Target, the DNA replication complex GINS protein PSF3 from Dimargaritaceae: MEDYYDIEAILADQQRIPCVLLVDTPGLGMGDGDHHSAAGSNGGGNVIPAQTKLELPYWLAEAMAANDLCELQMPKPFGSRMRRTLQASCYNVNFHSLCPYFYQFGLKLAAALDEPQLNELLADVYRQRLALILDAAQRADSQNMAEFVIQLDESERQVYKVAKRGTHAVREWQRGQLNRLQMAEVLKPFRER

Starting design, a 63-residue minibinder: SRLKELLEEVEEILEENKGNSKKIKKALKFKKIFYRMELYGYRPSDEFLIFLYEVFIKPIKKS

Modelled complex:
């Protein structure tokens, strides 16, 4: 596996992508397993004809496109309408409902569809939202942040989680410094004795 | 099943072609598809598996 140690990149592969088949493709539509077409179906049997538009999981579509079996299309979450929305304002977008692996999948799409401008958008959006994520992590002790966190993409959720732990660890360290100073005051007479 | 037979053949091809990074990469891409199918519970037809084998593996054996 090319991304063996990056679980979120692996899970991003599960995202569906619209594509157009370039060749007649046998057996593809029967992958759900619960429907058995009658033998000798007039609809081309188990073959899906070339030029059929369908959605495939990215891990399959990417491999097929690399061998000229299909042509990938840009999914709606990364289409021109969504890009204009994100350029105008990216702060109130619910990435979890839009695309849970928005950044990871977007990076794959930019490479696969030769769209380097998408990389710039992803970087800009990530940087702008990062300040909100870090601020929310600092406020997590005093405010319920669950509704904010639910709307984050999975990469953003990991940043939030790490930042929240870091904020807590600094606060516990500060309490430990105070305890050490107080303990040192208590122990001073014994050490001088 | 038919998938297991194809995977065993791919393992033999990987062993026979050690040192040829191009052939190894193609064979590993086929294995990646299989492991994703297993991971996500995707149940392909035998016809589709044979189709993928013809695309990914058969050219390795010819070259």

The target's site combines a largely hydrophobic helical face (Trp59, Leu60, Ala63, Met64, Asn67), nearby Pro57 and Leu69, a loop from Val23 to Gly29, and a more polar patch around Ile10, Asp13 and Gln14. The binder meets it with helices 2 and 3 and the loop between them. All structures and binding effects here are computed predictions, not measurements. Each variant is compared with the baseline, the best design so far.

## Positions 48 and 51

Do Phe48→Pro and Phe51→His impair binding? Yes, predicted binding is severely impaired, and no reliable complex emerges.

In the baseline, these helix 3 rings cover the target's loop, with Phe48 also reaching target Leu60 and Phe51 target Leu69. Proline may distort the helix and histidine is more polar, but their effects cannot be separated.

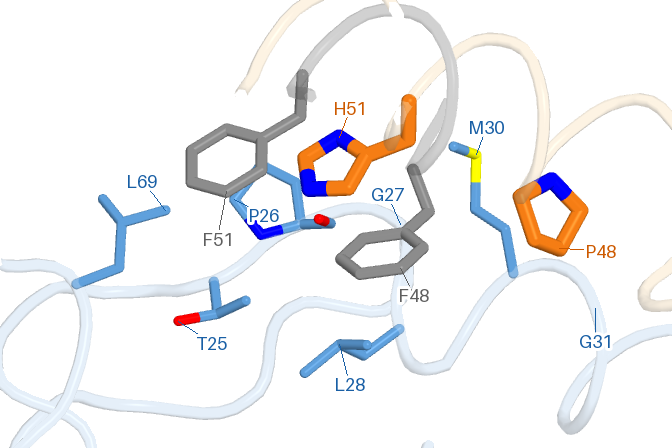
Phe48→Pro and Phe51→His near target Thr25, Pro26, Leu28 and Leu69, with old side chains gray, new ones orange and target residues blue. Each close-up shows one of several predicted models, with close polar atoms joined by dashes; the discussion ignores those that don't recur across predictions.

## Positions 48 and 52

With Phe48→Leu and Leu52→Ala, would the complex be more or less stable? Much less stable, by prediction.

The binder cannot be placed with confidence. Leucine may not fill the ring's space against target Leu28 and Leu60. Binder Leu52 has no consistent target contact, though it might support helix 3 within the fold.

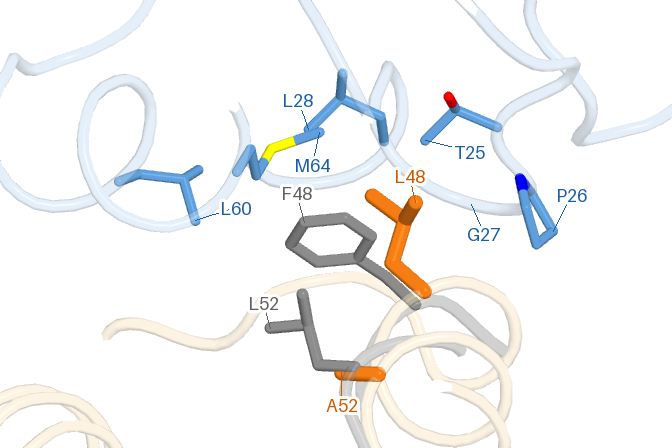
Phe48→Leu and Leu52→Ala, overlaid on the earlier pose, near target Thr25, Leu28, Leu60 and Met64.

## Positions 33 and 47

Does the variant with Ile33→Phe and Glu47→Pro bind better or worse than the baseline? Neither; it is predicted to be about the same and is not kept.

On helix 2, Phe33 adds target Trp59 and Leu60 to isoleucine's contact with Ala63. Position 47, on helix 3, only grazes the target's loop either way. Binder Arg36 gains a salt bridge to target Glu62, but contacts lost by binder Val55 and Phe56 may offset the gains.

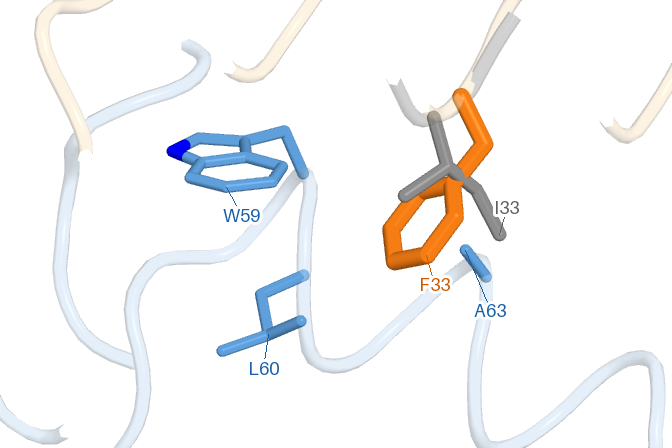
Ile33→Phe beside target Trp59, Leu60 and Ala63, with the old binder overlaid on the new pose.

## Positions 33 and 47 again

Would Ile33→Glu with Glu47→Phe bind more tightly or more loosely? Far more loosely in the prediction, with no dependable binding arrangement.

Glutamate puts a charge where isoleucine meets target Ala63, and burying it is probably costly. The ring at peripheral position 47 could also contribute.

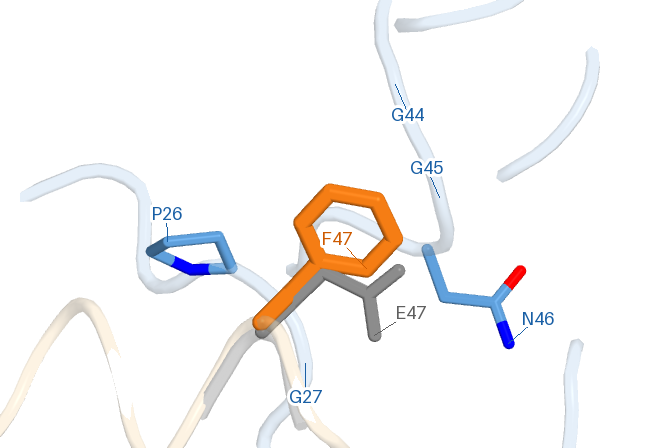
Glu47→Phe near target Pro26, Gly27 and Asn46.

## Positions 39 and 56

Does the binder bind better with Leu39→Lys and Phe56→Asp? No, it is predicted to be far worse and finds no convincing placement.

Phe56 on helix 3 rests against target Ala63 and Asn67, where a short, charged aspartate probably fits poorly. Leu39 on helix 2 makes no lasting target contact, but replacing it could affect the fold.

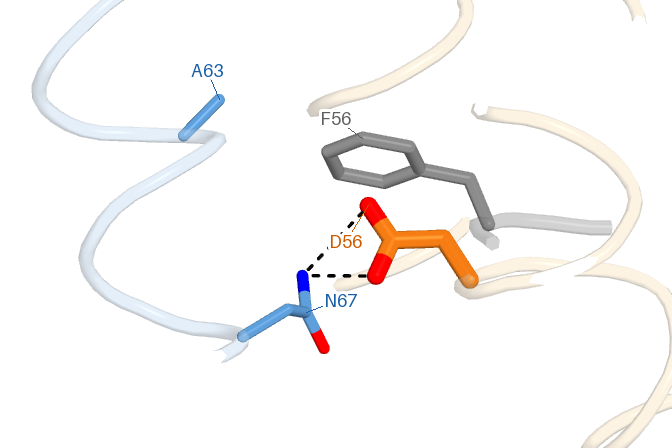
Phe56→Asp beside target Ala63 and Asn67.

## Positions 33, 42, 45 and 59

Do Ile33→Thr, Tyr42→Phe, Ser45→Pro and Pro59→Thr impair binding? No, they improve predicted binding, and all four enter the baseline.

In the binder's loop, Tyr42 only brushes the target, whereas Phe42, lacking the hydroxyl, settles against hydrophobic target Trp59 and Leu60. Pro45 rests on target Gly27, replacing serine's hydrogen bond to that backbone. Thr33 touches target Trp59 as well as Ala63. Binder Thr59 forms a new hydrogen bond to target Asn67, and removing proline may steady helix 3. No single mutation can take the credit.

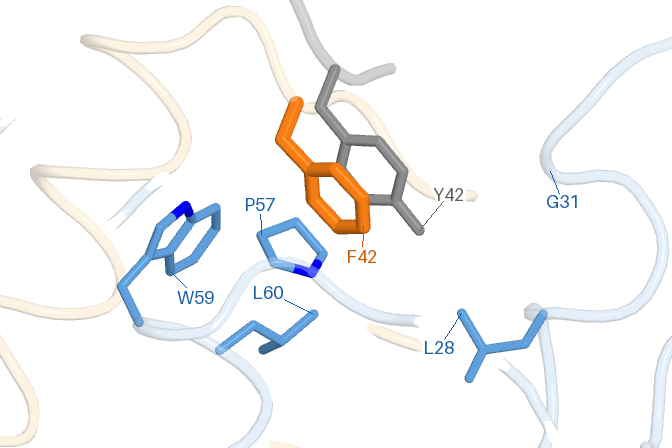
Tyr42→Phe among target Leu28, Pro57, Trp59 and Leu60.

## Positions 36 and 37

If Arg36→Lys and Met37→Phe went into helix 2, would the complex be more or less stable? More stable, as modelled, so both are carried forward.

Lysine preserves the salt bridge to target Asp13 and the contact with Trp59. Phe37 reaches target Leu60 as well as the Trp59 that methionine touches, plausibly covering that hydrophobic face better. Binder Tyr40 shifts its hydrogen bond from the backbone of target Ile10 to Asp13.

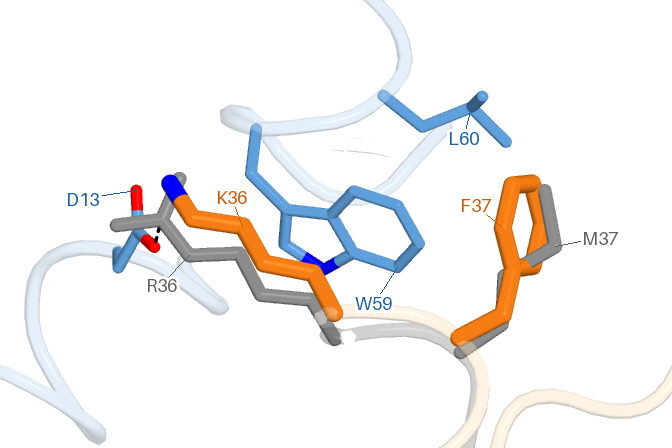
Arg36→Lys and Met37→Phe beside target Asp13, Trp59 and Leu60.

## Positions 29 and 40

Would a variant with Lys29→Phe and Tyr40→His bind better or worse? Worse; predicted binding drops.

On helix 2, position 29 trades a salt bridge to target Glu62 for contact with Ala63. His40 stays against target Ile10 and Trp59 but hydrogen-bonds to Gln14 instead of Asp13. Losing either acidic partner may matter.

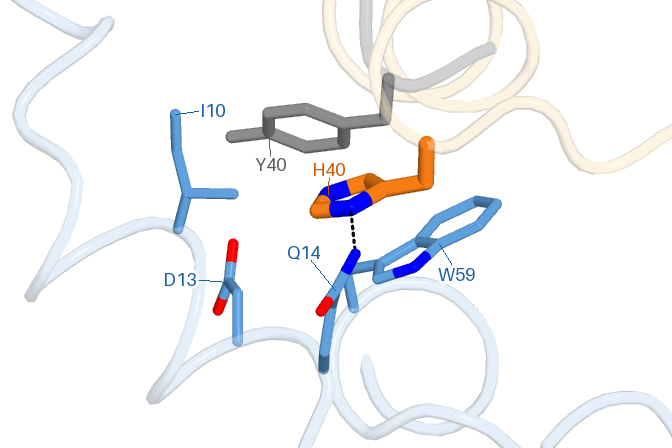
Tyr40→His among target Ile10, Asp13, Gln14 and Trp59.

## Positions 33, 42, 47 and 48

Could you tell me whether Thr33→Ile, Phe42→Leu, Glu47→Leu and Phe48→Val tighten or loosen binding? They are predicted to loosen it greatly, leaving no trustworthy complex.

Two rings disappear: Phe42 from target Pro57, Trp59 and Leu60, and Phe48 from between the target's loop and helix. Smaller side chains probably leave gaps, although the other two mutations may share the blame.

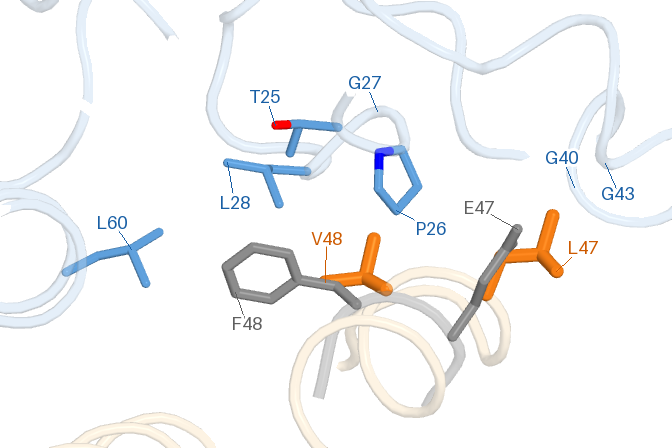
Phe48→Val and Glu47→Leu near target Thr25, Pro26, Leu28 and Leu60.

## Positions 26 and 51

Does the binder bind better with Lys26→Leu and Phe51→Trp? Yes, predicted binding improves, and both join the baseline.

Trp51 retains phenylalanine's contacts with target Thr25, Pro26 and Leu69 and adds Val23 and Met64, so the larger ring seems to bridge loop and helix. Position 26 on helix 2 has no regular target contact either way, though an indirect benefit is possible.

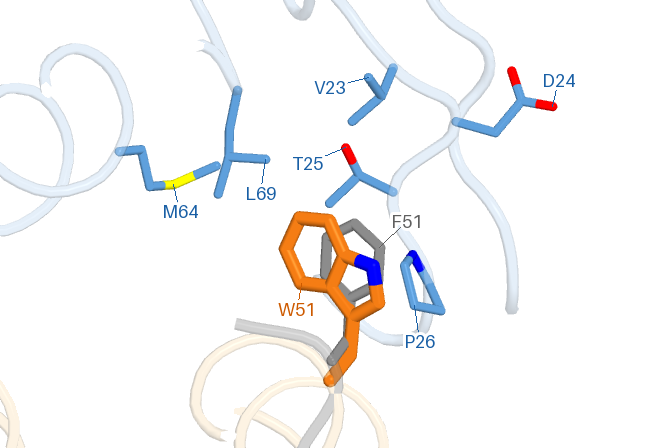
Phe51→Trp among target Val23, Thr25, Pro26, Met64 and Leu69.

## Positions 45 and 56

Do Pro45→Ser and Phe56→Met impair binding? No, predicted binding is about unchanged, and the baseline stays.

Ser45 replaces proline's packing with hydrogen bonds to the backbone of target Gly27 and Leu28. Met56 only skims target Asn67, which phenylalanine leans against. The changes may balance, or each may matter little.

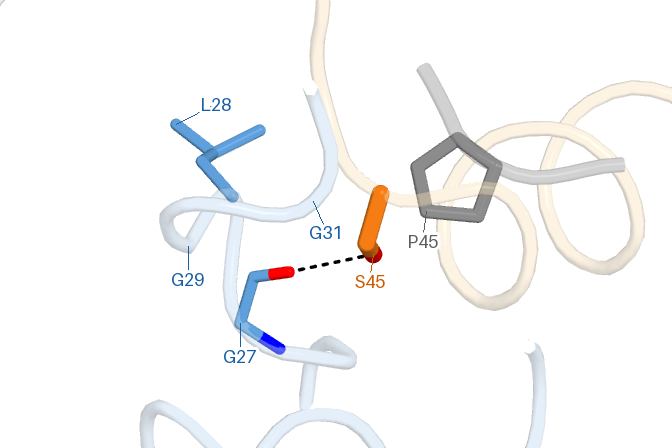
Pro45→Ser beside target Gly27, Leu28 and Gly29.

## Positions 43 and 56

With Arg43→Gln and Phe56→Met, would the complex be more or less stable? About equally stable in the prediction, so neither is adopted.

Binder loop position 43 has no persistent target contact before or after, and Met56 maintains contact with target Asn67. Position 56 apparently does not require a ring.

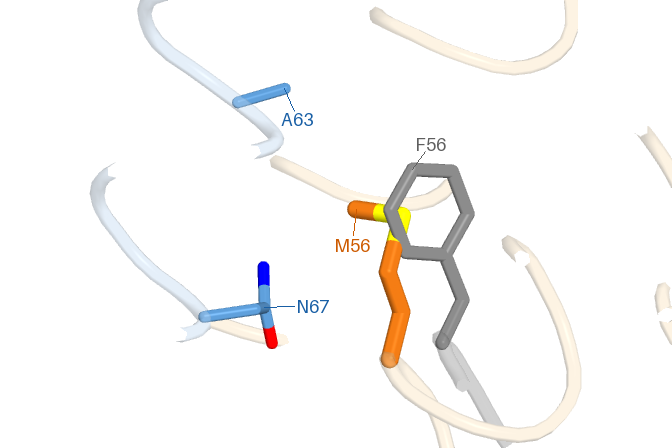
Phe56→Met beside target Ala63 and Asn67.

## Positions 36, 40, 43 and 45

Suppose I order Lys36→Arg, Tyr40→Ser, Arg43→Phe and Pro45→Leu together: should I expect better or worse binding? Much worse; predicted binding drops sharply.

Arg36 keeps the salt bridge to target Asp13, Leu45 still meets target Gly27, and Phe43 finds no steady partner. The likeliest cause is Ser40, which loses tyrosine's hydrogen bond to target Asp13 and nearly all its coverage of Ile10, Gln14 and Trp59, though it is not tested alone.

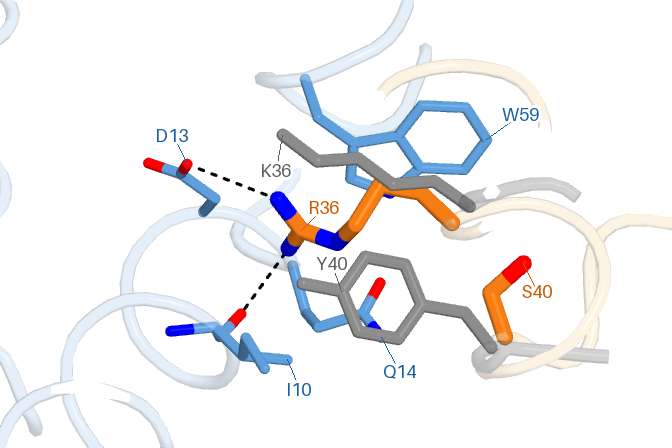
Lys36→Arg and Tyr40→Ser near target Ile10, Asp13, Gln14 and Trp59.

## Positions 37 and 45

Does the variant with Phe37→Tyr and Pro45→Ala hold the target more tightly or more loosely? Far more loosely, as computed.

Ala45 still meets target Gly27 and adds a backbone hydrogen bond. Tyr37 keeps target Trp59 but loses Leu60, while binder Phe42 loses target Pro57 and Leu60. The added hydroxyl may disrupt this hydrophobic cluster.

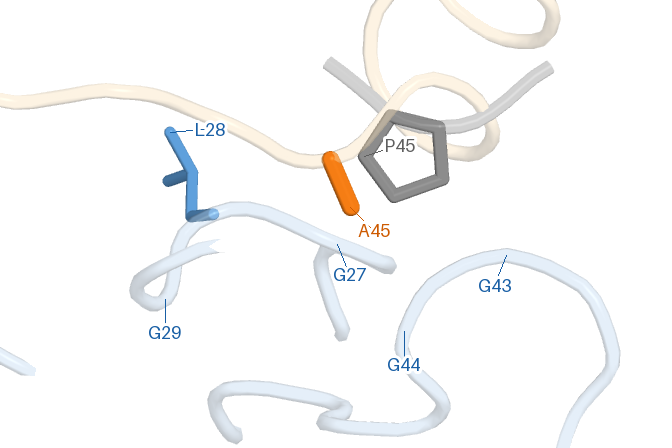
Pro45→Ala beside target Gly27, Leu28 and Gly29.

## Positions 29 and 55

Does the binder bind better with Lys29→Asn and Val55→Lys? No, predicted binding is about the same, and neither is kept.

In this baseline, Lys29 merely grazes target Ala66, as does its replacement. On helix 3, Lys55 loses valine's contact with target Asn67 but keeps Leu69, perhaps through its hydrocarbon stem.

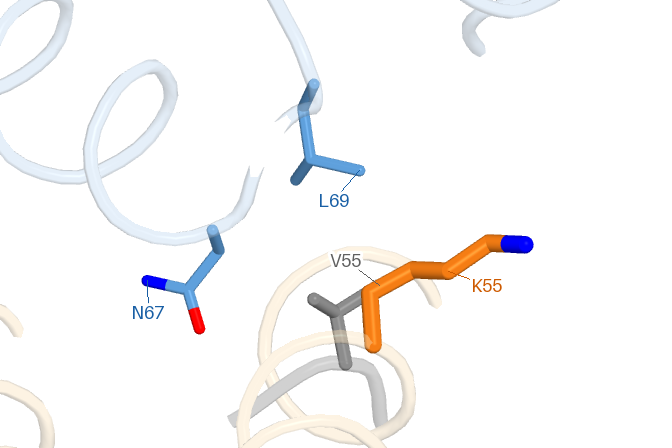
Val55→Lys beside target Asn67 and Leu69.

## What does this target want?

The best design is the variant that adds Lys26→Leu and Phe51→Trp: SRLKELLEEVEEILEENKGNSKKIKLALKFKKTFYKFELYGFRPPDEFLIWLYEVFIKTIKKS

It also carries Ile33→Thr, Arg36→Lys, Met37→Phe, Tyr42→Phe, Ser45→Pro and Pro59→Thr. It is predicted to bind far better than the starting design, with a confidently modelled interface.

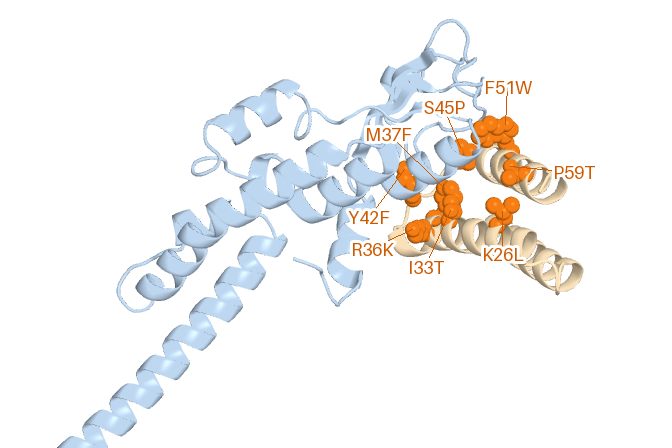
The final complex, with the target pale blue, the binder pale orange and side chains that differ from the start as orange spheres.

The predictions favor an aromatic core on the binder: Phe37 and Phe42 against target Trp59 and Leu60, with Phe48 and Trp51 spanning the target's loop and helix. Beside it, they favor a positive side chain at 36 and tyrosine at 40, both engaging target Asp13. Binder Thr33 against target Ala63 and binder Thr59 bonded to target Asn67 also belong to the favored combination.

Binder positions 29, 43, 45 and 55 appear more tolerant, and 56 accepts methionine. Because mutations always come in groups, these individual preferences are inferences. The predictions argue against shrinking the rings at 40, 42 and 48, adding a hydroxyl at 37, or placing an acidic side chain at 33 or 56.